The target is tellurium resistance protein TerE from Serratia marcescens.

Target sequence: MAVSLVKGGNVSLTKEAPTMNVAMVGLGWDARVTDGQGFDLDASVFAVGEDGKVLSDAHFIFFNNKTSPDGAVEHQGDNRTGEGDGDDEQVKIDLTKVSADIKKLVFAVTIYDAEARKQNFGMVSNSFMRVYNNDNGTEIARFDLSEDASTETAMVFGELYRHGAEWKFKAVGQGFAGGLAALASQHGVNI

Starting minibinder sequence: REEKKKEARKLREEFMKELRKAMAENGEEISDDEEEFRSKRIVYYLKNPKLQKIDREYEKVEQ

Nothing here is measured: all structures and effects on binding are computed predictions.

Does the Ser39Arg mutant retain less affinity for the target than the reference, our starting design? Yes, it is predicted to retain far less, and the mutation is dropped. Ser39, on the binder's second helix, rests against the target's Asp57 and hydrogen bonds to it. Arginine might seem a natural partner for aspartate, yet the mutant cannot be placed reliably on the target. The spot probably suits a short hydrogen bond donor.

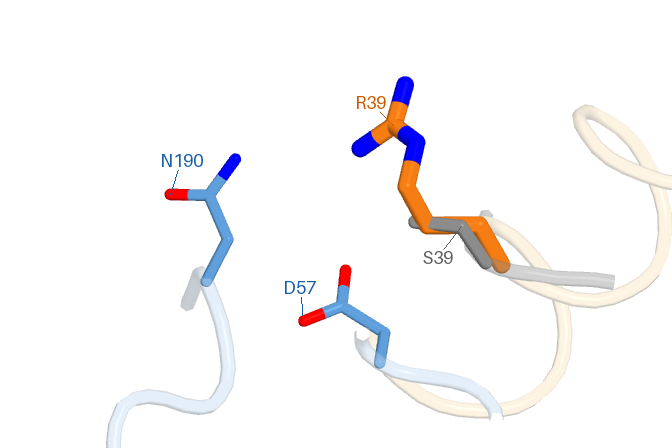
Ser39Arg is shown with the old side chain in gray, the new one in orange, and the target's Asp57 and Asn190 in blue. Each close-up shows one of several predicted models, with close polar atoms joined by dashes; the text counts only contacts that most of the models share.

Does Leu46Asn make this binder stickier? No, it is modelled as much less sticky, so leucine stays. From the second helix, Leu46 nestles among the target's Phe60, Leu180 and Ile191. With asparagine, no convincing complex emerges, presumably because a polar amide is a poor match for that hydrophobic patch.

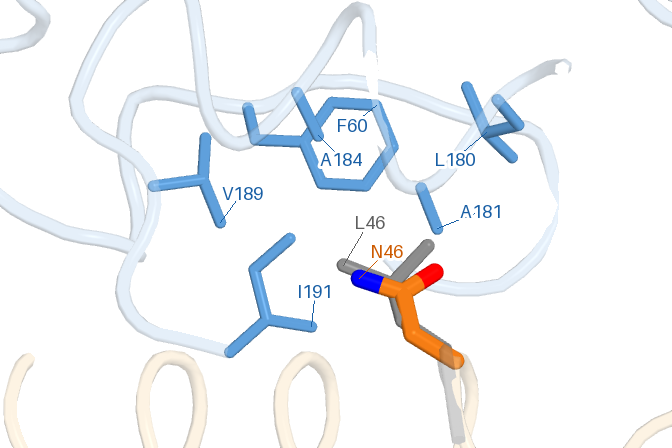
Leu46Asn appears with the target's Phe60, Leu180, Ala181, Ala184, Val189 and Ile191.

Does the Val43Leu mutant gain or lose affinity compared with the reference? It loses a great deal of predicted affinity and is set aside. Val43, also on the second helix, lies against the target's Asn190, whereas the mutant has no dependable binding position. Leucine is longer and branches farther from the backbone, so even this conservative swap may spoil a close fit.

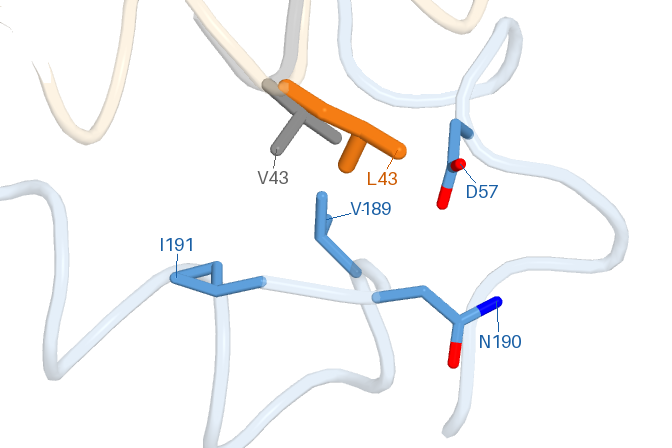
Val43Leu is drawn with the target's Asp57, Val189, Asn190 and Ile191.

Can you tell how binding shifts, if at all, with Arg41Thr? Predicted binding shifts sharply downward, and the reference stands. Arg41 reaches from the second helix to hydrogen bond with both the backbone and the side chain of the target's Asn64. Threonine is probably too short to do the same, and it leaves the binder's placement uncertain.

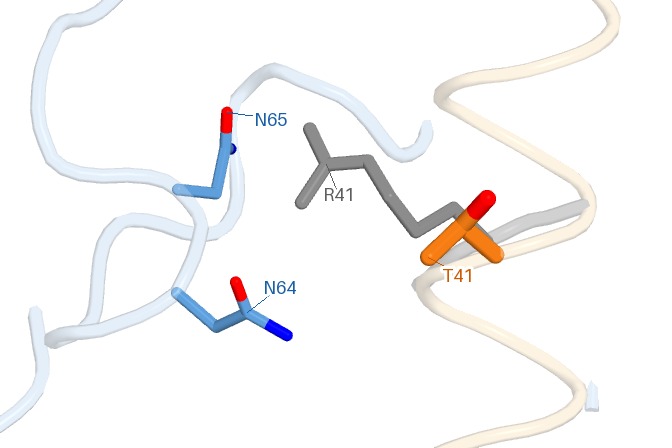
Arg41Thr is shown beside the target's Asn64 and Asn65.

Might Arg38Tyr make this a weaker binder? Yes, a far weaker one by prediction, so arginine is kept. On the second helix, Arg38 leans on the target's Ala58 and hydrogen bonds to its Asn65 and the backbone of its Thr67. The mutant finds no well-defined seat, which suggests that a rigid ring cannot replace this flexible hydrogen bond donor.

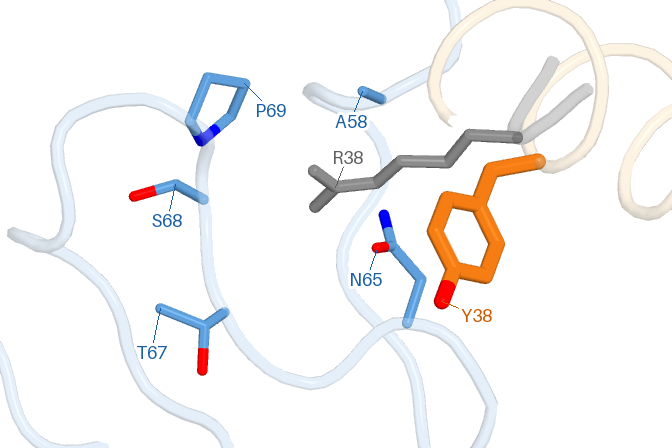
Arg38Tyr appears with the target's Ala58, Asn65, Thr67, Ser68 and Pro69.

Does the Lys47Asp mutant retain less affinity than the reference? Yes, its computed affinity is far lower, and it is discarded. Lys47, on the second helix, touches the target's Ile191, probably through its hydrocarbon stem. Aspartate would offer little such surface and bring a charge close to a nonpolar residue, though the mutant complex is too uncertain to confirm this.

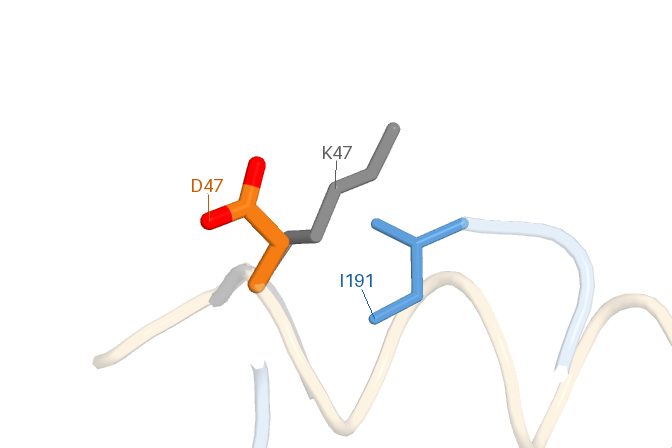
Lys47Asp is drawn next to the target's Ile191.

Does Glu59Met make the binder stickier? Yes, it is predicted to be much stickier, and this mutant becomes the reference. Glu59, on the third helix, lies against the target's Phe63, but in this arrangement it is also near the target's negatively charged Asp42 and Glu89. Methionine keeps the ring contact without the charge. Relief of that repulsion plausibly outweighs the loss of a hydrogen bond between the binder's Asp55 and the target's Asn64.

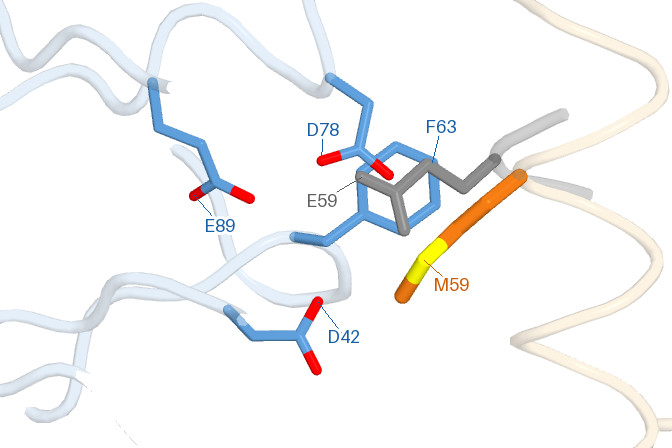
Glu59Met is shown among the target's Asp42, Phe63, Asp78 and Glu89.

Does the Met59Ile mutant gain or lose affinity against the new reference? Neither: predicted affinity is roughly conserved, and methionine stays. Isoleucine still meets the target's Phe63 and also touches its Asp78, to no evident benefit. Either uncharged side chain seems able to cover the ring.

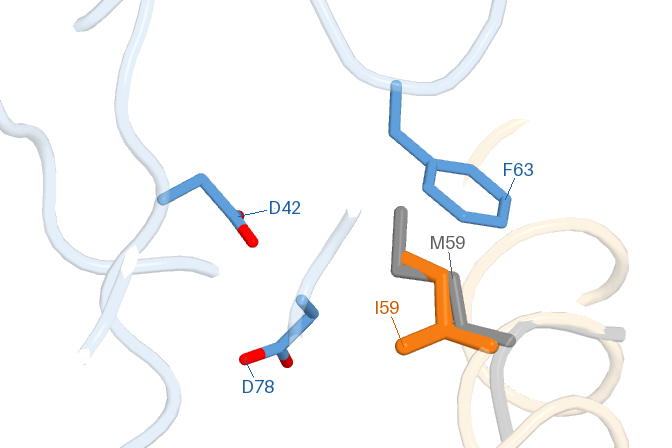
Met59Ile appears with the target's Asp42, Phe63 and Asp78.

How does binding shift, if at all, with Ser39Ala? Modelled binding falls steeply, so serine remains. Alanine still touches the target's Asp57 but cannot hydrogen bond to it. Elsewhere, the binder's Val43 picks up the target's Ile191, and the binder's Tyr45 and Arg56 meet the target's Phe63 as Tyr58 leaves it. With both alanine and arginine faring badly, position 39 appears to need serine's small size together with its hydroxyl.

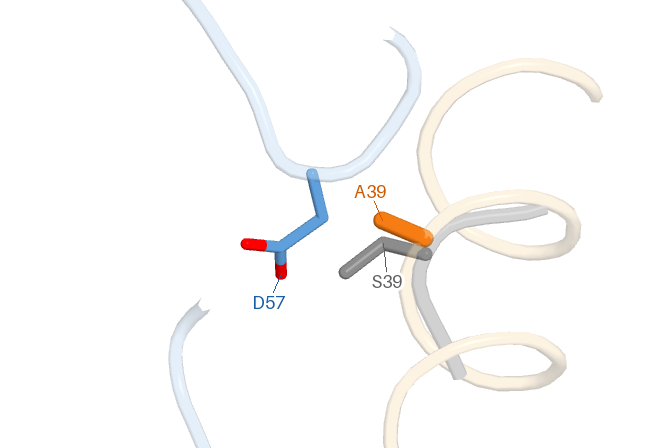
Ser39Ala is drawn beside the target's Asp57.

Would you say Phe15Ser makes this a weaker binder? It is predicted to be stronger, in fact, and Ser15 joins Met59 in the reference. Phe15, on the first helix, only grazes the target's Asn64, and serine makes no lasting contact at all. The binder's Asp55 regains its hydrogen bond to Asn64, and its Tyr45 and Arg56 settle onto the target's Phe63. Meanwhile its Tyr58 leaves that ring, and Arg56 leaves the target's Asp40. Removing the bulky side chain may let the helices seat differently, but the contacts at position 15 do not explain the gain.

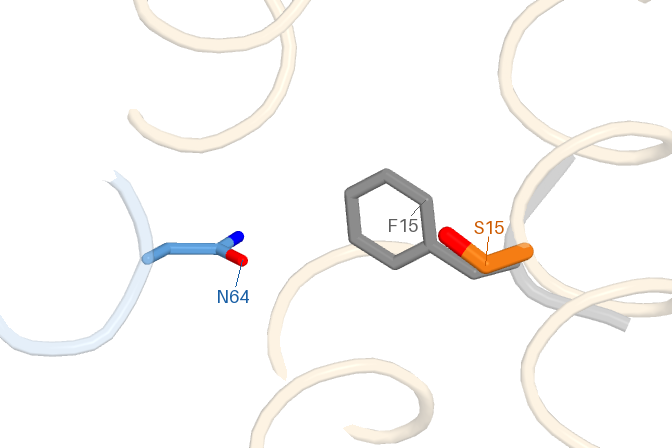
Phe15Ser is shown with the target's Asn64.

Does the Lys47Phe mutant hold less affinity than this reference? Yes, far less is predicted, and lysine is retained. A ring might look well suited to lysine's partner, the target's Ile191, but no trustworthy bound arrangement results. Taken with the aspartate mutant, this suggests that a slender, flexible shape or a positive charge matters more here than hydrophobicity alone.

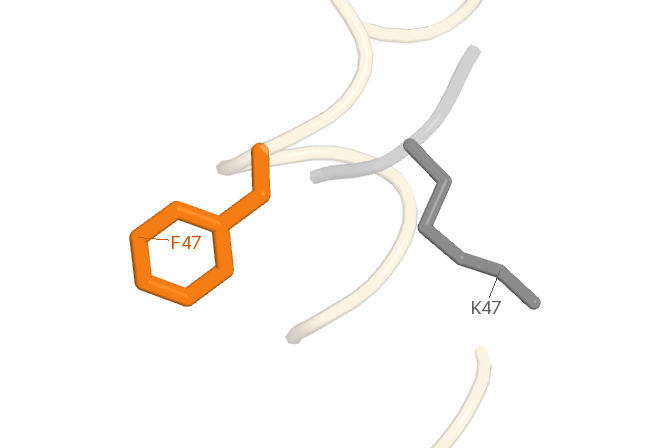
Lys47Phe is shown with the old binder laid onto the new pose, where no target residue is near enough to draw.

Does Arg38Gln make the binder stickier? No, it is computed to be slightly less sticky and is not carried forward. On the target, glutamine keeps the hydrogen bond to Asn65, rests against that residue and bonds to the backbone of Asn64, while giving up Ala58 and Thr67. The binder's Gln63 also gains a hydrogen bond to the target's Asp78, and the binder's Val43 parts from the target's Asn190. Preserved hydrogen bonding may be why glutamine costs so much less than tyrosine.

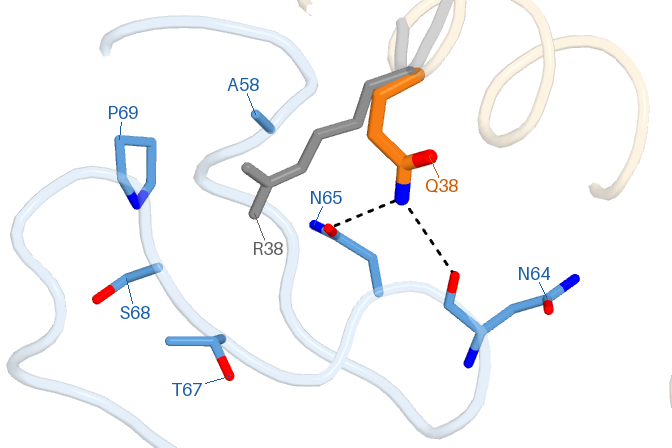
Arg38Gln appears with the target's Ala58, Asn64, Asn65, Thr67, Ser68 and Pro69.

Does the Met59Glu mutant gain or lose affinity? It gains slightly in the prediction and becomes the reference. Like methionine, the restored glutamate lies against the target's Phe63, but it also forms a salt bridge with the target's Lys66. With Ser15 in the binder, the charge that once sat near other acids apparently finds a positive partner instead.

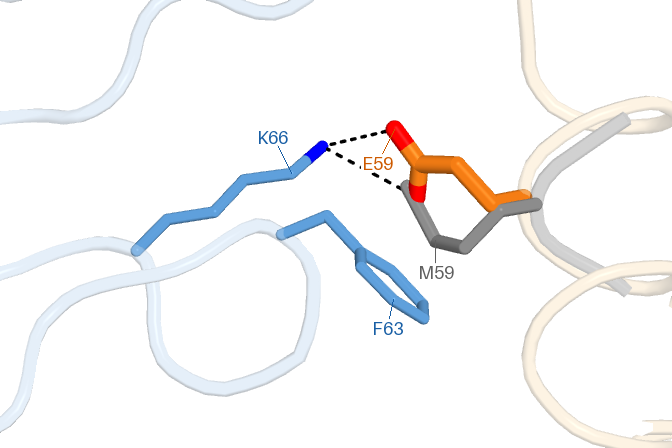
Met59Glu is drawn with the target's Phe63 and Lys66.

Can you say how binding shifts with Gln63Asn? Predicted binding hardly shifts, and the reference is unchanged. Gln63, in the loop at the binder's end, rests on the target's Asp78, which the shorter asparagine only brushes. The binder's Arg41 also loses its hydrogen bond to the backbone of the target's Asn64. Neither contact seems decisive here.

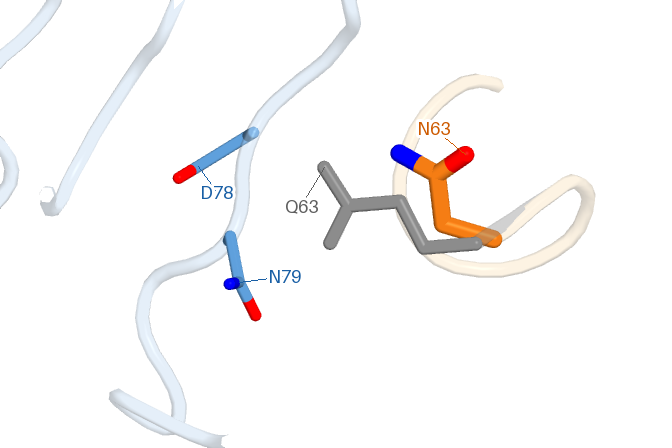
Gln63Asn is shown near the target's Asp78 and Asn79.

The best design overall is therefore the reference left by Met59Glu: REEKKKEARKLREESMKELRKAMAENGEEISDDEEEFRSKRIVYYLKNPKLQKIDREYEKVEQ

Because position 59 has returned to glutamate, it differs from the start only by Phe15Ser. It is predicted to bind far better than the starting design, with a confidently modelled interface.

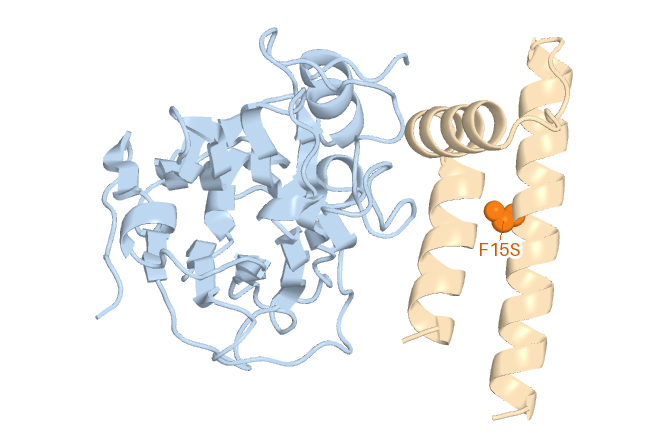
The whole final complex shows the target in pale blue and the binder in pale orange, with the side chain changed by Phe15Ser as orange spheres.

So what does TerE want from a binder? The predictions favor an interface carried by the binder's second helix. Its hydrophobic Ile42, Tyr45 and Leu46 together cover the target's Phe60, Phe62, Phe63, Leu180 and Ile191, with the binder's compact Val43 and long Lys47 alongside. They also favor a small hydroxyl at binder position 39 for the target's Asp57, and long hydrogen bond donors at 38 and 41 for the target's loop from Asn64 to Thr67.

On the third helix, the favored design pairs the binder's Asp55 with the target's Asn64, and the binder's Arg56 with the target's Asp42. Binder position 59 covers the target's Phe63 with either a nonpolar side chain or a glutamate that can reach the target's Lys66, and serine is preferred to phenylalanine at binder position 15. The predictions argue against added bulk at 39 or 43, removing the hydroxyl at 39, a polar residue at 46, short side chains at 41 or 47, rings at 38 or 47, and an unpaired negative charge beside the target's Asp42 and Glu89.